Scientist: The target is a ChrB C-terminal domain-containing protein, or possibly one domain of it, and the binder is a helical minibinder.

Target sequence: MKWVTRERPKIDRIACPWLVMRFIDPAAEFLYVPRVEVMKVAEQTRAIPFDVPDVELGHHGDQCSFDAFIDKYQLNDPALLKLASIVRAADCNQLGLAPEAYGLLAISTGLSLNFANDHEMLGQGLIIYDALYAWCANMLAK

Starting binder: MPPDLSRMSPAELFAYRQRRAREALRALREAERAGEFAETLERALEGEGIEDALWMLNDLYYQMPGRRARRVLARKLREYRRRREAQ

Modelled complex:
């Protein structure tokens, strides 16, 4: 399946592709386009839009786009739920809710500064989220 | 003997796939210079179900530098995506 969002990724636009690739759609292909083109590209390519205004897989109330994916695909993995709390804390600037959120925000900001190419940034982001997921799974095994 | 993937928790399956992908990545980096990349990739995919092969290929695509490696991986991804759609 193709998945499309706006270019210049933030936390959700790296976390959500990671979640899709690892747990939802291993065949996923990602498109990063200018914000104003997302819905046109979604229609033209039959891609699923995410993390833009007024879509199902976006921000709703106090939930970030990562939460919307978890809800839609009924992902009940406790390690993913722990990771979701960290992503929400970092993405919604509620860093006091999870000690990992400050580090995630700092590293994500640094990646954005280092990588102008969104697909290259995603490649590095996969390593970061693989590690954070493993950390969440290990902490729950305590 | 291969593990029974259908009995794994999500975290166990993730760890297994991650280990397989890292093993493939090491082998492919060593094979890239020798013109053995395509043969080494076929060996890494041997016996993998379509979902597991796609997981590995998509990971490798993002982790392999170099235009030639990425072209081979992109072609294999398209092949496995077509196989998945035919199921």
């Amino acid at each position: 399946m193709k998945w499309v969002t706006r270019e210049r990724p933030k936390i959700d636009r790296i976390a959500c592709p990671w979640l899709v690739m690892r747990f939802i759609d291993p065949a996923a292909e990602f498109l990063y386009v200018p914000r104003v083109e997302v819905m046109k590209v979604a229609e033209q390519t039959r891609a699923i839009p995410f993390d833009v205004p007024d879509v199902e897989l976006g921000h709703h109330g106090d939930q970030c786009s990562f939460d919307a994916f978890i809800d839609k695909y009924q992902l009940n993995d406790p390690a993913l739920l722990k990771l979701a709390s960290i992503v929400r804390a970092a993405d919604c600037n509620q860093l006091g809710l999870a000690p990992e959120a400050y580090g995630l925000l700092a590293i994500s900001t640094g990646l954005s500064l280092n990588f102008a190419n969104d697909h290259e940034m995603l490649g590095q982001g996969l390593i970061i989220y693989d590690a954070l997921y493993a950390w969440c799974a290990n902490m729950l095994a305590k | 003997m291969p593990p029974d993937l259908s009995r794994m928790s999500p975290a166990e399956l993730f760890a297994y796939r991650q280990r397989r992908a890292r093993e493939a990545l090491r082998a492919l980096r060593e094979a890239e210079r020798a013109g053995e990349f395509a043969e080494t990739l076929e060996r890494a995919l041997e016996g993998e179900g379509i979902e597991d092969a796609l997981w590995m290929l998509n990971d490798l695509y993002y982790q392999m530098p170099g235009r030639r490696a990425r072209r081979v991986l992109a072609r294999k991804l398209r092949e496995y995506r077509r196989r998945r759609e035919a199921q």

Where is the site?

Colleague: It spans the target's helical residues around M21 and R22, the loop and strand from D25 to F30, and helical surface from H119 to Y133. All structures and binding outcomes here are computed, not measured. Each step mutates the reference, meaning the best design so far.

Scientist: The binder's W55, in helix 3, lies against target R22 and P26 and hydrogen-bonds to the R22 backbone. Is W55E predicted to bind more strongly?

Colleague: No, it appears to bind more weakly. Glutamate keeps only the P26 contact, and binder A11 loses target Y133. A negative charge near arginine probably cannot replace the indole's broad surface and hydrogen-bond donor.

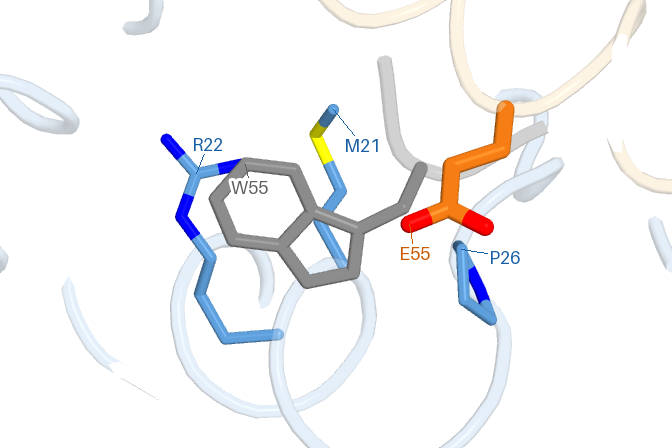
W55E beside target M21, R22 and P26, with the old side chain gray, the new one orange and target residues blue. In every panel, a dashed line is a polar contact in that particular model; only those that persist from model to model count as bonds in the text.

Scientist: Binder N58, also in helix 3, touches target M21 and hydrogen-bonds to the backbone of P26 and A28. How do you rate N58F?

Colleague: Very harmful to predicted binding. Phenylalanine reaches target M21, F30 and L126, but the backbone bonds vanish and binder A11 again loses Y133. The added hydrophobic contact seems a poor exchange for an amide that satisfies the target's backbone.

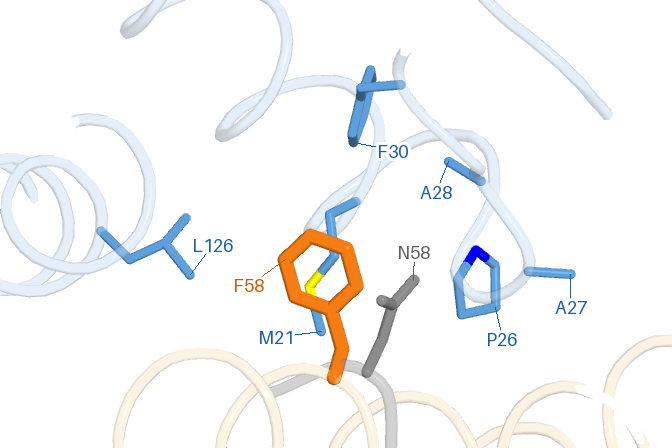
N58F with target M21, P26, A27, A28, F30 and L126.

Scientist: Binder P2 is in a loop away from the interface, while F14 in helix 1 meets target R22, F23, D130 and Y133. Is P2D+F14I an upgrade?

Colleague: No, it's a large predicted downgrade. D2 stays clear of the target, I14 loses D130, and binder W55 loses its bond to target R22. Isoleucine may fill the space less well than a flat ring, though the two mutations cannot be separated.

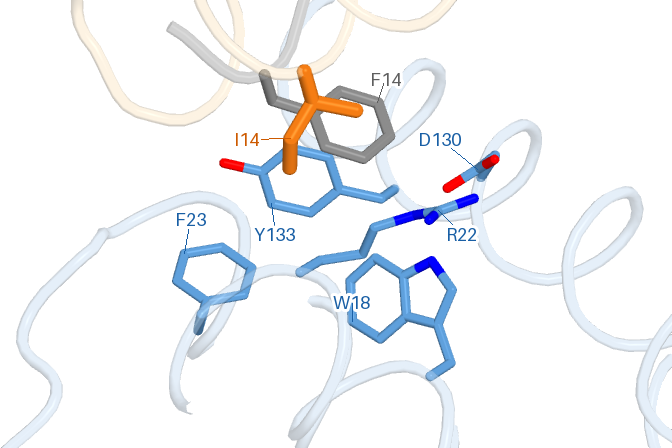
F14I with target W18, R22, F23, D130 and Y133.

Scientist: In binder helix 3, E51 grazes target P26, and Y62 nestles among M21, H119, L122, G123 and L126. Should E51L+Y62K bind more strongly?

Colleague: No, it is predicted to bind far more weakly. L51 still only brushes P26, while K62 loses H119 and G123. Putting a charge in that largely hydrophobic pocket is a plausible cause, but a share for E51L cannot be excluded.

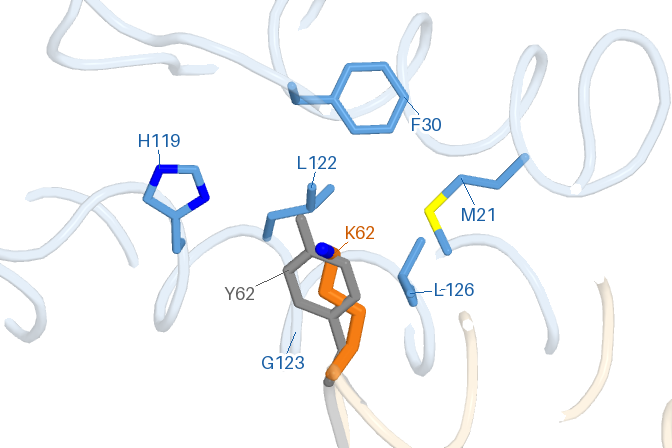
Y62K with target M21, F30, H119, L122, G123 and L126.

Scientist: How do you rate W55Y+Y62H, which changes the binder's rings at target R22 and P26 and in that pocket?

Colleague: Most likely harmful, by the prediction. Y55 touches R22 but loses P26 and the backbone bond, and H62 misses H119 and G123. Each smaller ring covers less of the target, so either or both could be responsible.

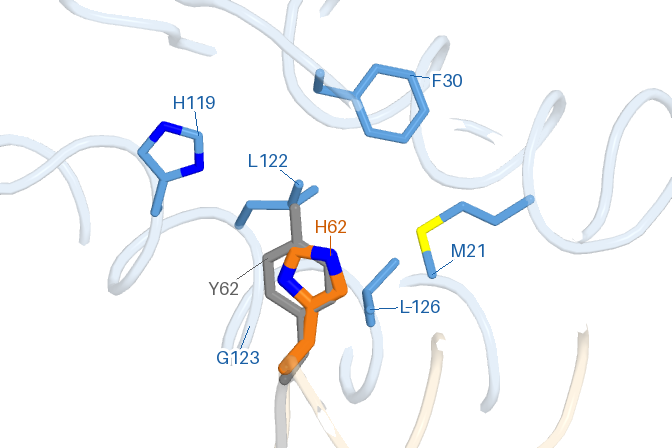
Y62H with target M21, F30, H119, L122, G123 and L126.

Scientist: Binder G66 sits in a loop, with no lasting contact to the target. Is G66S an upgrade on the reference?

Colleague: Yes, it's a predicted upgrade, and it becomes the new reference. Serine makes no lasting contact either, so the interface doesn't explain the gain. Replacing flexible glycine might steady the loop, but that is conjecture.

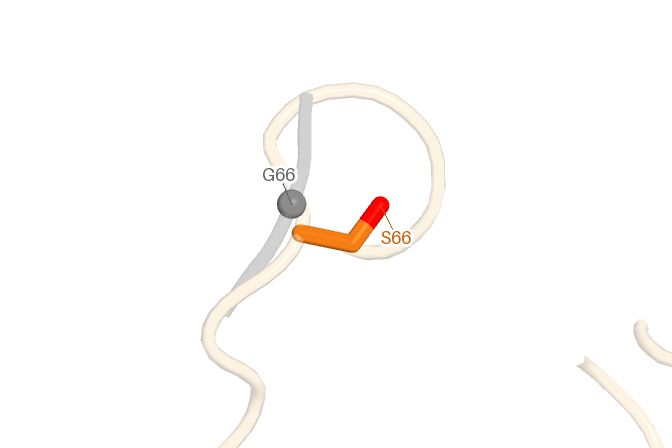
G66S, with no target residue near enough to draw.

Scientist: Binder R81, in helix 4, rests against target A27 and hydrogen-bonds to the backbone of A27 and A28. Is R81Q predicted to bind more strongly?

Colleague: No, it appears weaker. Glutamine still touches A27 but makes neither bond, and binder R84 loses its own A27 contact. The shorter, neutral side chain probably cannot present donors to that backbone as arginine does.

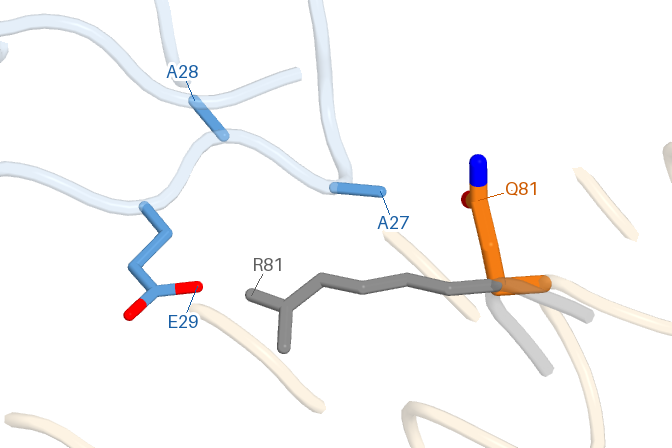
R81Q with target A27, A28 and E29.

Scientist: Binder Q63, in helix 3, hydrogen-bonds to the target's G123 backbone and touches I127. Pairing it with E51, at the edge of P26, how do you rate E51N+Q63L?

Colleague: Harmful, according to the prediction. N51 settles against P26 and L63 keeps I127, but leucine cannot bond to G123. Binder W55 also loses P26 and its bond to target R22. Those losses may outweigh the new contact, with neither mutation singled out.

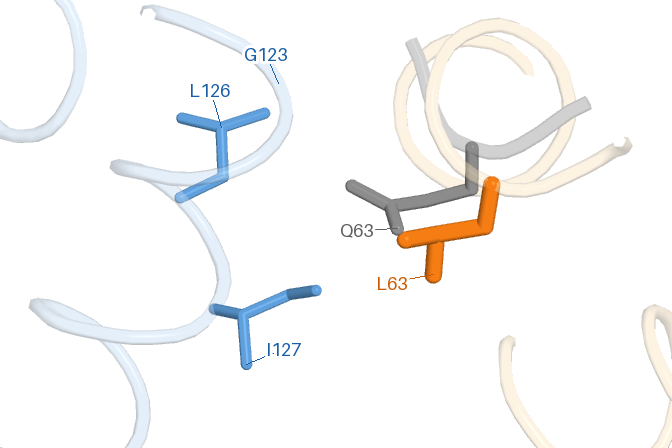
Q63L with target G123, L126 and I127.

Scientist: Is R81K an upgrade on the binder arginine that bonds to target A27 and A28?

Colleague: No, it's a predicted downgrade. Lysine keeps the A27 bond and gains a salt bridge with target E29, but loses A28, and binder R84 again loses A27. Together with glutamine, this suggests that arginine's forked, multi-donor tip matters beyond its charge.

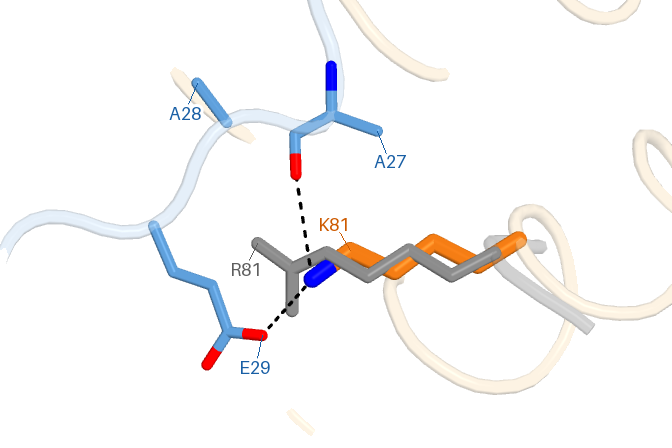
R81K with target A27, A28 and E29.

Scientist: Binder P10, in helix 1, touches target D77, and L54, in helix 3, lies against P26 and A27. Should P10Y+L54F bind more strongly?

Colleague: No, it is expected to bind more weakly. F54 keeps leucine's partners, and Y10 adds target F23 and a bond to the R22 backbone. However, binder W55 loses its bond to R22, F14 loses F23, and A11 loses its bond to Y133. The added bulk may displace existing contacts, though which mutation does so is unresolved.

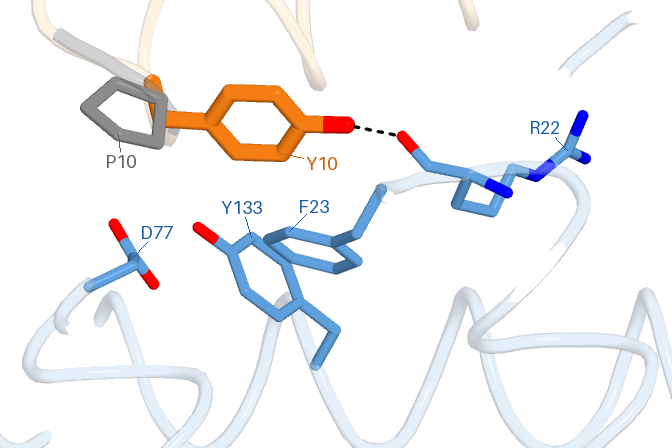
P10Y with target R22, F23, D77 and Y133.

Scientist: Binder E51 and L54 both face the target's P26 loop. How do you rate E51Y+L54Y?

Colleague: Probably harmful to modelled binding. Both tyrosines touch P26 and Y54 keeps A27, while binder R84 loses A27. The contacts offer little explanation, although two large rings might crowd this loop.

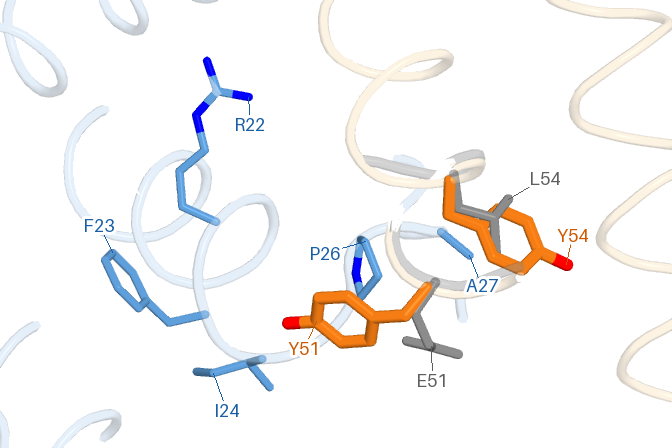
E51Y+L54Y with target R22, F23, I24, P26 and A27.

Scientist: At the same binder positions beside target P26, is E51F+L54R an upgrade?

Colleague: No, the prediction is a downgrade. Neither new residue holds a contact with the target, and binder A11 and W55 lose their backbone bonds. Leucine's compact, nonpolar shape may suit P26 and A27 better than its replacements, but position 54 never changes alone.

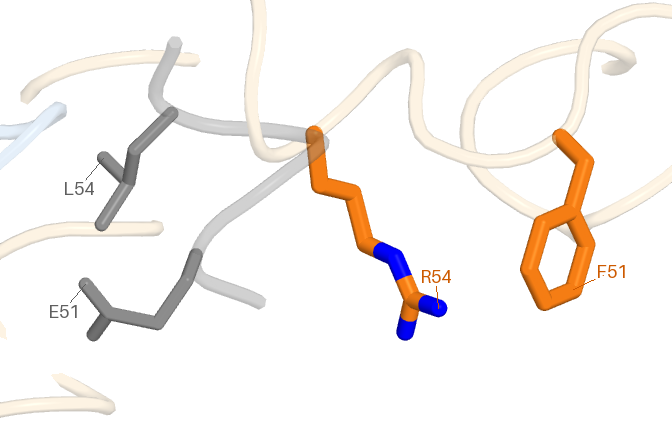
E51F+L54R, with the old binder overlaid on the new pose and no target residue near enough to draw.

Scientist: Binder Q18, in helix 1, touches and hydrogen-bonds to target D130, while loop residue P65 has no lasting target contact. Is Q18M+P65R predicted to bind more strongly?

Colleague: Yes, it appears stronger, so both mutations join G66S in the reference. M18 lies against D130 without the hydrogen bond, and R65 stays off the target. Methionine might fit better, or the loop might benefit, but the contacts don't explain the gain or assign the credit.

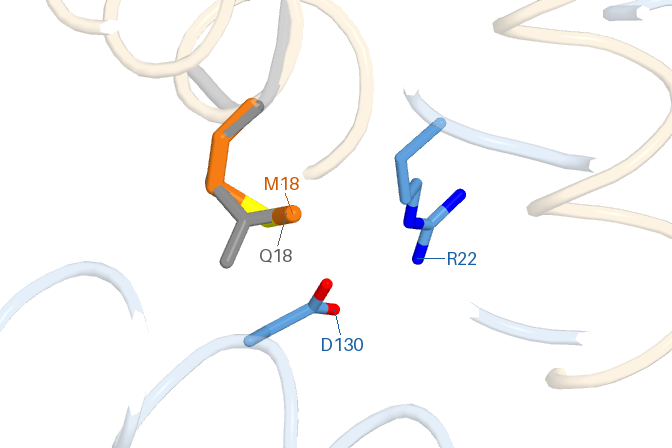
Q18M with target R22 and D130.

Scientist: Binder Y62 still occupies the pocket of target M21, H119, L122, G123 and L126. How do you rate Y62F?

Colleague: Most likely harmful to predicted binding. Phenylalanine keeps all those partners except H119, which lysine and histidine also miss. Since only the hydroxyl is removed, it probably helps the ring span the pocket to its polar end.

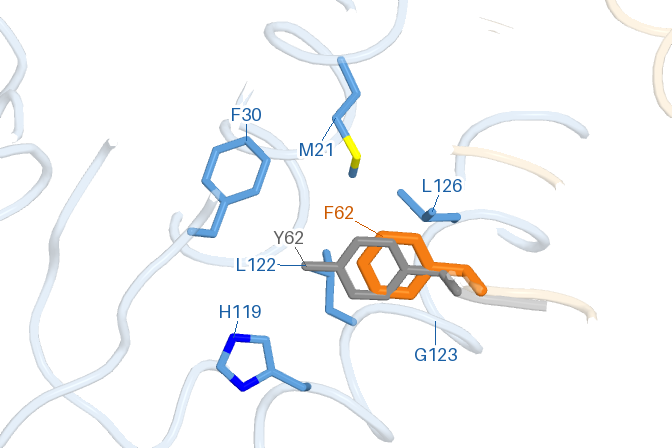
Y62F with target M21, F30, H119, L122, G123 and L126.

Scientist: Binder L5 is in the N-terminal loop, off the interface. Is L5T an upgrade?

Colleague: No, it's a predicted sideways move, and the reference keeps leucine. Threonine also stays off the target, which probably explains why a smaller, more polar residue matters so little.

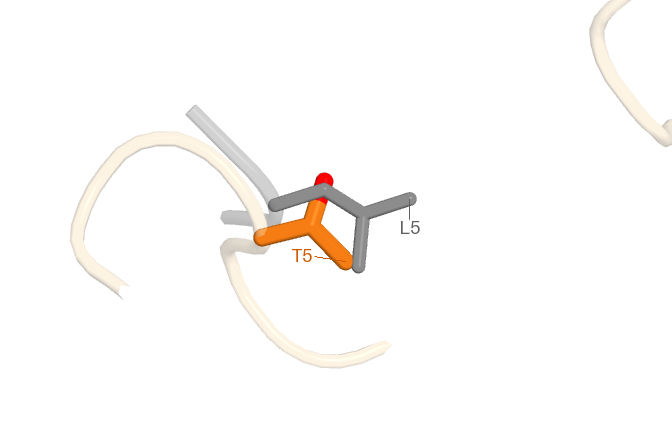
L5T, with no target residue near enough to draw.

Scientist: Binder M56 neighbours W55 in helix 3 but has no persistent target contact. Should M56R bind more strongly?

Colleague: No, predicted binding appears comparable, so methionine stays. Arginine finds no partner on the target. Adjacent helical residues point in different directions, so this one likely misses the binding face.

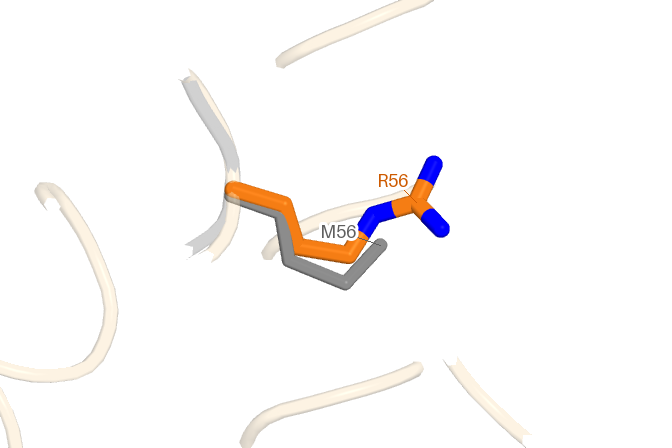
M56R, with no target residue near enough to draw.

Scientist: Which design is best overall?

Colleague: The one carrying Q18M+P65R+G66S. It is predicted to bind far better than the start, with a confidently modelled interface.

Final binder: MPPDLSRMSPAELFAYRMRRAREALRALREAERAGEFAETLERALEGEGIEDALWMLNDLYYQMRSRRARRVLARKLREYRRRREAQ

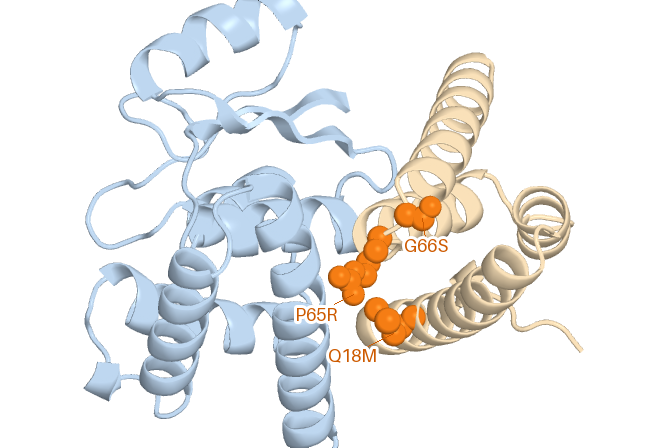
The whole final complex, with the target pale blue, the binder pale orange and side chains that differ from the start as orange spheres.

Scientist: What does this target want from a binder?

Colleague: The predictions favor large aromatics alongside well-placed backbone hydrogen bonds. Binder W55 covers target R22 and P26, and Y62 fills the pocket from M21 to H119, hydroxyl included. The amide of binder N58 and the guanidinium of R81 hold the target's backbone from P26 to A28.

Evidence from paired mutations is less direct, but favors keeping binder F14 against target F23 and Y133, L54 against P26 and A27, and Q63 at G123. The binder's D59 and R84 form salt bridges with target R22 and D25, though neither is tested. The predicted gains come with serine at binder position 66 and with methionine at 18 plus arginine at 65, without any new contact to explain them.

The predictions argue against shrinking the aromatic anchors, trading backbone bonds for hydrophobic contact, or adding bulk at binder positions 10, 51 and 54, where a new contact can come at the expense of an existing one.